Student: A loop proline sits among several of the binder's hydrophobic side chains. It belongs to our target, a quercetin dioxygenase-like cupin family protein.

Target sequence: MRRLLITTAVYAAFLLPAQAAETPLAAKSAKVTVVFDQALPNVPGKSMKGVLVEYGPGGFTPAHTHAHSAFIYATVLEGAIRSQVNDGPAKVYQKGENFSEKPGDRHAVSSNASDTEPAKLLAVFVVDTADTELTTLIK

Starting 92-residue minibinder: MTEEEKKIAIEIIDAIPFFSEEIKEKIKKFFLENEYDGFKVTEKSKEKAEEFKKEIIEEIKKENPDIEVEDYLNGVLLEKGNVEVFILIIYQ

Co-folded model of the target and the binder:
């Protein structure tokens, strides 16, 4: 049994290019804080939520979708954010730049564009008040 | 993290196949400093990233059945007890 494990490890060593490609970076996924949450008095059944996403250097959020009803406006408050919505191009957004996500969109890439500086993103949701699970990782 | 959670995190990181001891020690240091719940691996291509994810899942399921493994679009979630470690696998 352990001899077969050693043999498997030798087979994995023949995959050396995959193991030697990059040194992994351990990073905090993201610090996520709801900083605004109000039912919209002029749009029955909808809420506006402000979500602050803070990335340390090299930080990331795994690929995800949002609540089915959510429209999201996102703006970079600090640093630079790499973002890819659906199968579109991954882009780097600088402080003051913005992007959006429509209901059903996939946020395929969301990360700090810097390995050395922090970044912050404000995501503003307009979403059904009853639709409380804002983020779901994609399997 | 509690001391038990740190011990579990070390077990999960040690179980990840295909990393050198040097890389594992680097990852453990970051986790023990209480800032991280995941890390990323960059591969040279989409095909290599998918291959690496598949090999991790297969090896952990085979050799470490007490570690739960979940397949995600761009990564793998490893769980034991109340400790989670996400491996983000991306490509250039």
């Amino acid at each position: 049994m352990r001899r077969l494990l050693i043999t498997t490890a030798v087979y994995a060593a023949f995959l050396l290019p995959a193991q030697a490609a990059e040194t992994p970076l351990a990073a905090k996924s993201a610090k996520v804080t709801v900083v605004f949450d109000q039912a919209l008095p002029n749009v029955p059944g909808k809420s506006m939520k402000g979500v602050l996403v803070e990335y340390g250097p090299g930080g990331f959020t795994p690929a995800h979708t949002h609540a089915h009803s959510a429209f999201i406006y996102a703006t970079v408050l600090e640093g630079a954010i790499r973002s890819q919505v659906n199968d579109g191009p991954a882009k780097v957004y600088q402080k003051g730049e913005n992007f959006s996500e429509k209901p059903g969109d996939r946020h395929a890439v969301s990360s700090n564009a810097s390995d050395t500086e922090p970044a912050k993103l404000l995501a503003v949701f307009v979403v059904d008040t009853a639709d409380t699970e804002l983020t779901t990782l994609i399997k | 993290m509690t001391e038990e959670e740190k011990k579990i995190a070390i077990e999960i990181i040690d179980a990840i196949p295909f990393f050198s001891e040097e890389i594992k020690e680097k990852i453990k240091k970051f986790f023990l400093e209480n800032e991280y719940d995941g890390f990323k691996v960059t591969e040279k291509s989409k095909e290599k990233a998918e291959e690496f994810k598949k090999e991790i899942i297969e090896e952990i399921k085979k050799e470490n059945p007490d570690i739960e493994v979940e397949d995600y679009l761009n990564g793998v979630l490893l769980e034991k007890g109340n400790v989670e470690v996400f491996i983000l696998i991306i490509y250039q």

How do they meet?

Tutor: The complexes are models, so every structure and binding outcome is predicted rather than measured. That proline, target P24, touches binder F19, I23, I27, F39 and V41. The binder's first strand pairs with the backbone of target L25 and A27, while its fourth covers target F60 and P62.

Student: The first round changes the binder by I27→L, E35→D and E55→F. I27 touches target P24, E35 grazes target K28, and E55 has no steady partner. Which way would binding move?

Tutor: Upward, most likely. L27 and D35 make no lasting contact, but F55 meets target P17, and that ring-on-proline packing may explain the gain. This becomes the template, the best design so far, on which further changes are made.

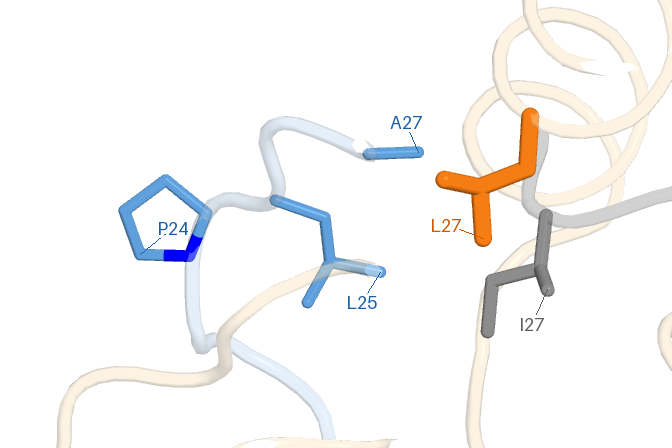
I27→L near target P24, L25 and A27, with the old side chain gray, the new one orange and target residues blue. The close-ups each come from a single predicted structure, whose polar contacts are dashed; only those that persist from model to model count as bonds in the text.

Student: D37 hydrogen-bonds to target S29, and F55 rests on target P17. Do D37→E and F55→G reduce affinity?

Tutor: Yes, predicted affinity falls, so the template stays. E37 keeps the hydrogen bond, but G55 loses the proline, suggesting that the ring is useful.

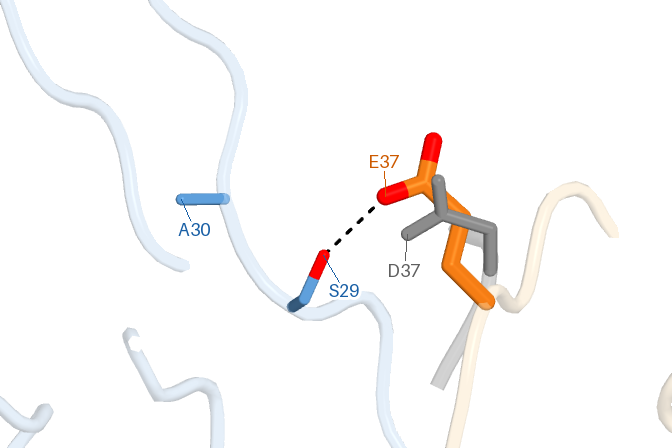
D37→E beside target S29 and A30.

Student: L73 holds target I138 through backbone and side chain, F86 covers target F60 and P62, and F19 now lacks a steady partner. Is binding diminished with F19→L, L73→D and F86→Y?

Tutor: Yes, greatly, in the prediction. No reliable bound arrangement emerges, so contacts cannot single out a cause.

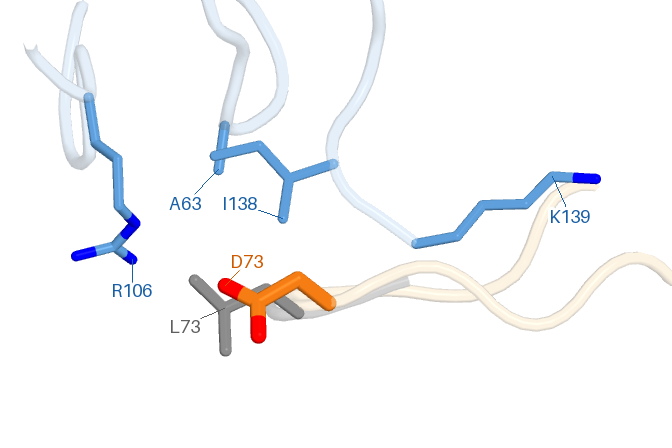
L73→D near target A63, R106 and I138.

Student: Judge M1→Q, I23→Y and F30→A, at positions with no steady target contact in this template. Does binding drop?

Tutor: Yes, predicted binding drops sharply. The binder's placement becomes uncertain, and the old contacts do not explain why.

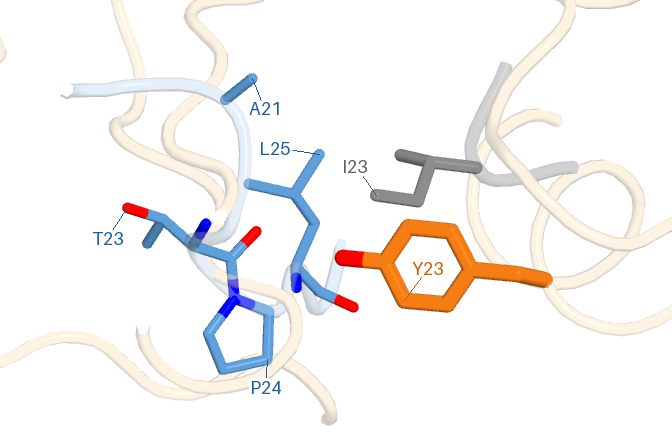
I23→Y laid onto the earlier pose, near target T23 and P24.

Student: M1 is off the interface, E43 grazes target A20, and L73 holds target I138. Do M1→Q, E43→F and L73→E gain or lose affinity?

Tutor: They gain predicted affinity, and all enter the template. Q1 stays free, and F43 brushes target Q19 to A21. E73 keeps its hold on target I138 and adds a salt bridge to target R106, a plausible source of the gain. The earlier aspartate may be too short for this, though neither change comes alone.

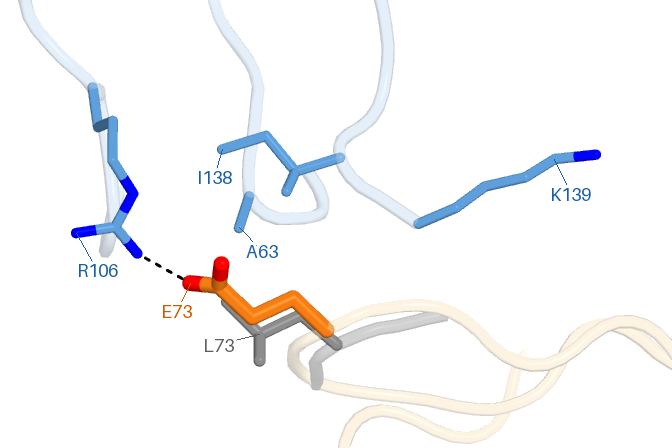
L73→E near target A63, R106 and I138.

Student: F19 now touches target P24, F86 and L88 share target F60, and F86 also meets target P62. If the template acquires F19→A, F86→L and L88→M, where would binding go?

Tutor: Far downward, most likely, with no dependable pose. Removing two aromatic rings may weaken both hydrophobic patches, or the binder's own core.

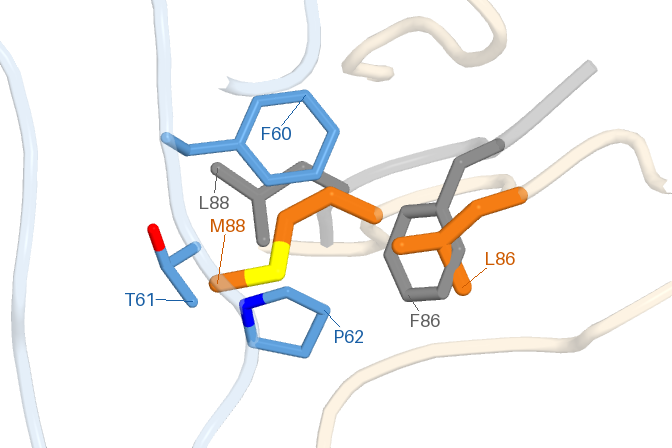
F86→L and L88→M beside target F60 and P62.

Student: L27 touches target P24, D37 bonds with target A27, K28 and S29, and F86 covers target F60 and P62. Do L27→E, D37→N and F86→I reduce affinity?

Tutor: Yes, the predicted loss is large, and the pose is uncertain. Charge beside the proline, a lost salt bridge to target K28 and the missing ring could each contribute.

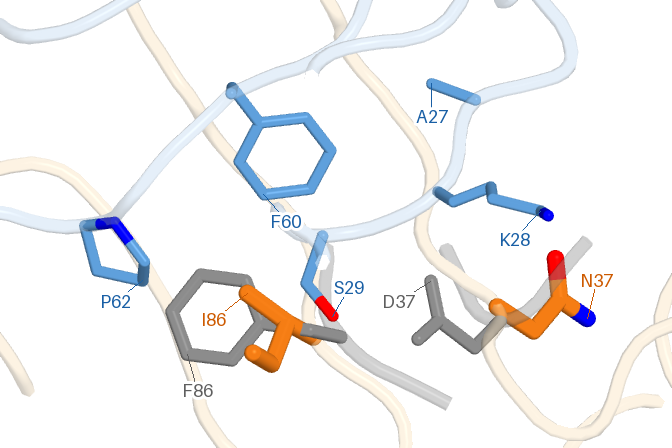
D37→N and F86→I with target K28, S29, F60 and P62.

Student: Binder F18, I23 and F30 touch target Q19, P24 and A26, respectively. Is binding diminished with F18→V, I23→Y and F30→A?

Tutor: No, modelled binding is enhanced, making this the template. V18 meets target P17, Y23 spans target T23 and P24, and A30 only grazes target A26, which binder L27 now reaches. The loop may fit more snugly. I23→Y and F30→A also appear in the fourth round's heavy loss, so their effect seems to depend on V18 or the intervening changes.

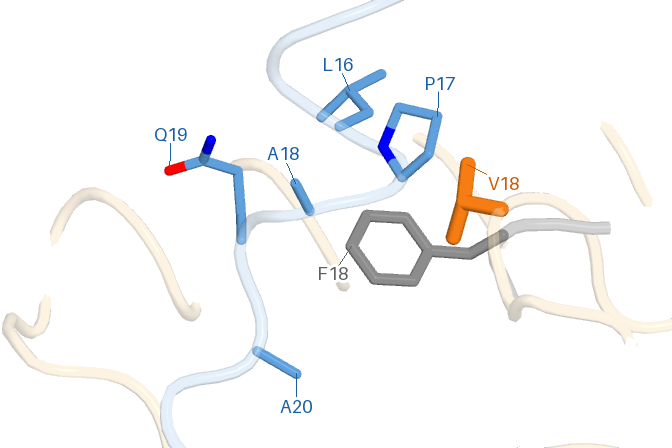
F18→V near target P17, A18 and Q19.

Student: D37 holds target A27 to S29, T42 pairs with target A21, and E73 bridges to target R106. Judge D37→E, T42→M and E73→M: does binding drop?

Tutor: Yes, steeply, by prediction, leaving no trustworthy pose. Methionine cannot keep the salt bridge, though the other changes may matter too.

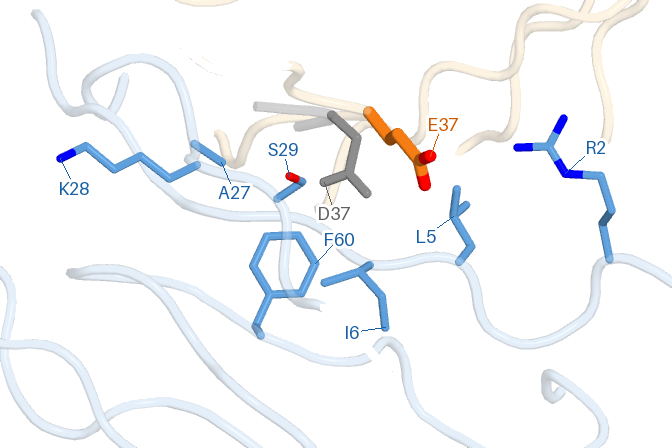
D37→E with target A27, K28 and S29.

Student: V18 touches target P17, F43 lies on target Q19 and A20, and E73 pairs with target R106. Do V18→G, F43→K and E73→L gain or lose affinity?

Tutor: They lose much of the predicted affinity, and no clear pose remains. Reduced loop packing and the missing salt bridge are plausible causes.

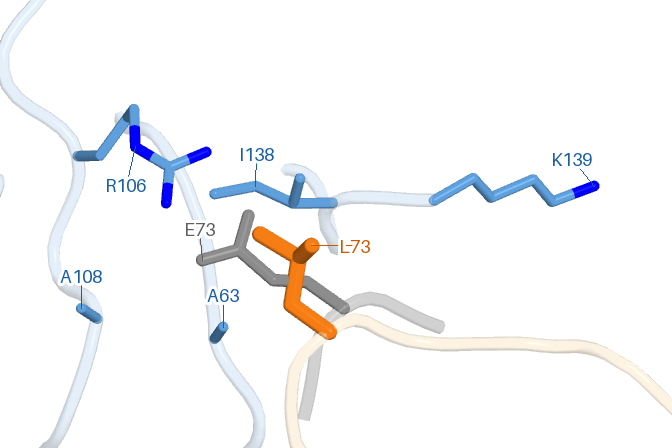
E73→L laid onto the earlier pose, near target R106 and I138.

Student: K40 bonds with target L25, G58 and D115, F43 touches target Q19 and A20, and F86 covers target F60 and P62. Which way would K40→E, F43→L and F86→K move binding?

Tutor: Strongly downward, most likely. The pose is unresolved, but E40 could repel target D115, and K86 would bring charge to a hydrophobic patch.

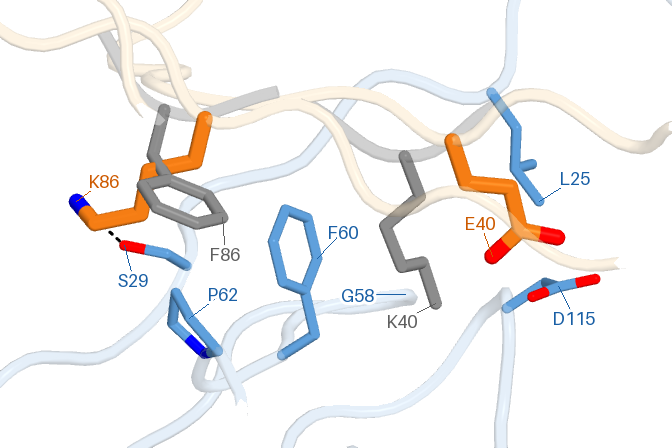
K40→E and F86→K with target G58, F60, P62 and D115.

Student: T42 meets target A21 and E22, F43 touches target Q19 and A20, and E70 grazes target K139. Do T42→N, F43→S and E70→K reduce affinity?

Tutor: No, predicted affinity stays about the same, and the template is kept. The pose shifts, with N42 and S43 brushing the region around target P17 and K70 free. New contacts, including a salt bridge from binder D35 to target K28, may offset the losses.

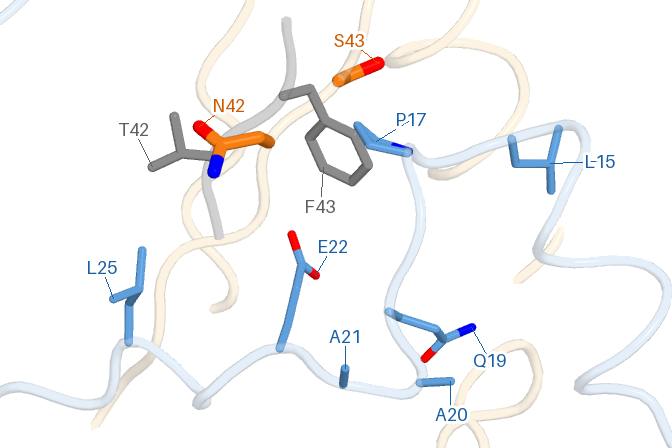
T42→N and F43→S near target P17, Q19, A21 and E22.

Student: E47 has no steady partner, and D71 only skims target K139. Is binding diminished with E47→K and D71→Q?

Tutor: No, it is predicted to improve, and both join the template. K47 stays free, and Q71 still skims that lysine. Binder D35 gains a salt bridge to target K28, but contacts at the changed positions do not explain the result.

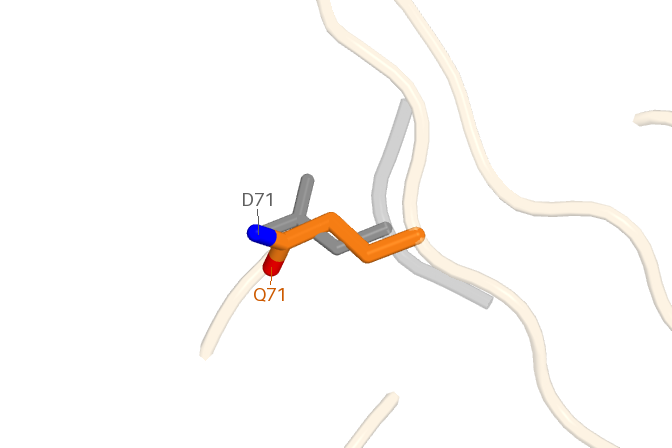
D71→Q, with no target residue close enough to draw.

Student: K40 and E73 form salt bridges with target D115 and R106, respectively, and F86 covers target F60 and P62. Judge K40→Q, E73→I and F86→Y: does binding drop?

Tutor: Yes, computed binding drops a long way. The pose shifts and both salt bridges vanish, probably outweighing Y86's new hydrogen bond to the backbone of target A63.

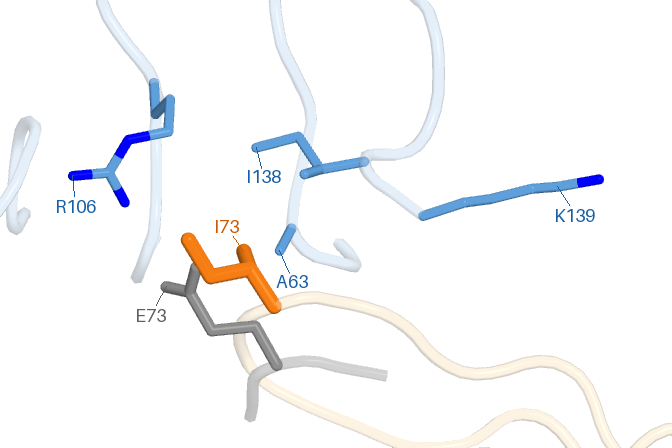
E73→I near target A63, R106 and I138.

Student: F19 rests against target P24, and D35 holds target K28 by a backbone hydrogen bond and a salt bridge. Do F19→P and D35→E gain or lose affinity?

Tutor: They lose predicted affinity heavily. P19 merely grazes target Y11, E35 hardly reaches the lysine, and binder L27 also leaves target P24. Proline may distort the binder's loop, while glutamate may fit less well than aspartate.

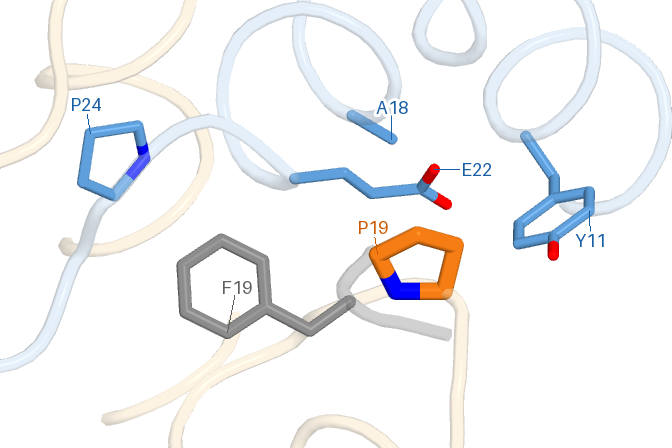
F19→P with target Y11, A18, E22 and P24.

Student: Y36 lies along target A26 to K28, F52 grazes target P17, and F86 covers target F60 and P62. Where would Y36→F, F52→N and F86→M take binding?

Tutor: Far downward, most likely. All three new residues touch the same partners, so their contacts explain little. Binder D35 loses its bonds to target K28, and binder F31 leaves target A26, which may contribute.

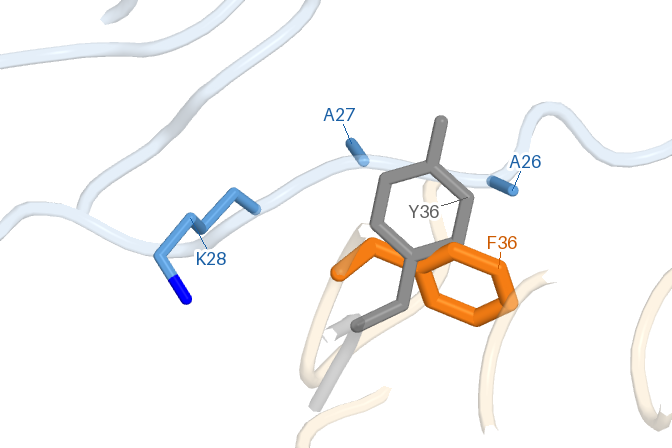
Y36→F beside target A26, A27 and K28.

Student: Y36 lines that same stretch, G38 pairs with target A27, and K40 bonds with target L25, G58 and D115. Do Y36→F, G38→S and K40→F reduce affinity?

Tutor: Yes, a large reduction is predicted, with no convincing pose. Phenylalanine cannot supply lysine's charge, and serine may crowd the paired backbones.

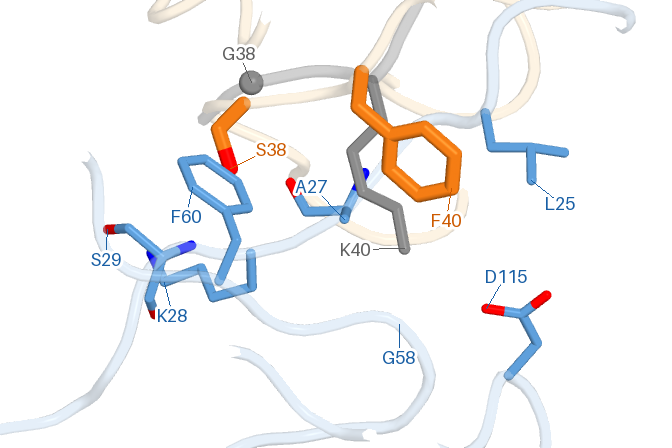
K40→F and G38→S laid onto the earlier pose, near target L25, A27, G58 and D115.

Student: F31 touches target A26, and D37 hydrogen-bonds to target A27 and S29. Is binding diminished with F31→M and D37→Q?

Tutor: Yes, severely, according to the model, and the binder has no reliable placement. Glutamate, asparagine and glutamine at binder position 37 all accompany losses, so both length and charge may matter, although none is tested alone.

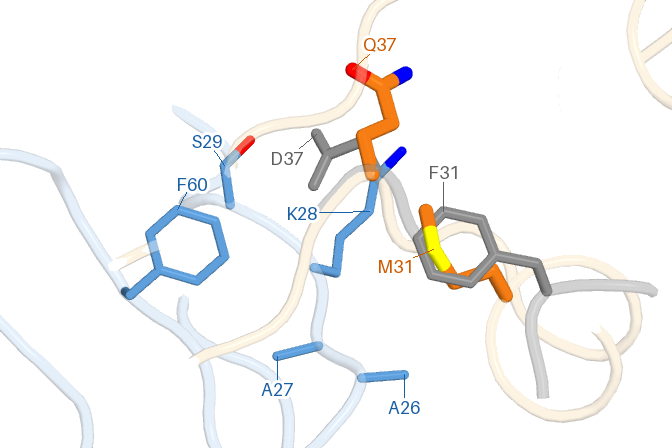
D37→Q and F31→M laid onto the earlier pose, near target A26, A27 and S29.

Student: Which design comes out best?

Tutor: The template from the thirteenth round, predicted to bind far better than the start, with a confidently modelled interface. It carries M1→Q, F18→V, I23→Y, I27→L, F30→A, E35→D, E43→F, E47→K, E55→F, D71→Q and L73→E.

Its sequence: QTEEEKKIAIEIIDAIPVFSEEYKEKLKKAFLENDYDGFKVTFKSKKKAEEFKKFIIEEIKKENPDIEVEQYENGVLLEKGNVEVFILIIYQ

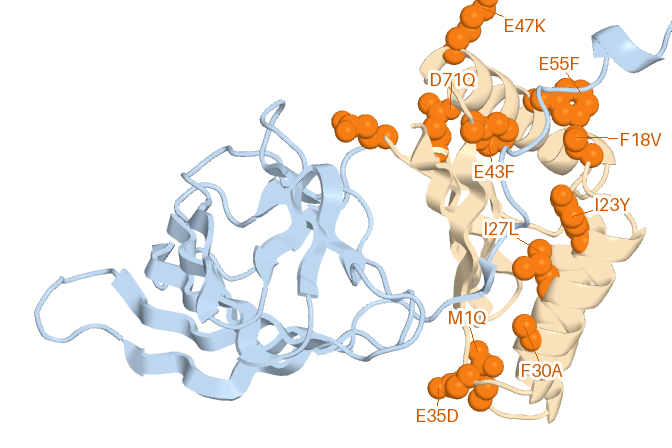
The final complex, with the target pale blue, the binder pale orange and side chains that differ from the start as orange spheres.

Student: What does this target want from a binder?

Tutor: Because the changes come in groups, individual preferences are inferences. The predictions favor a strand that pairs with the backbone of target A21, L25 and A27 through binder T42, K40, G38 and D37. Hydrophobic and aromatic side chains surround it: V18 and F55 on target P17, F19, Y23 and L27 on target P24, and F31 and Y36 on target A26. Binder F86 and L88 cover the patch at target F60 and P62.

They also favor matched polar partners: D35 for target K28, D37 for target S29, K40 for target D115, and E73 for target R106. They argue against removing those charges, lengthening the aspartates, or replacing the binder's phenylalanines at positions 19 and 86.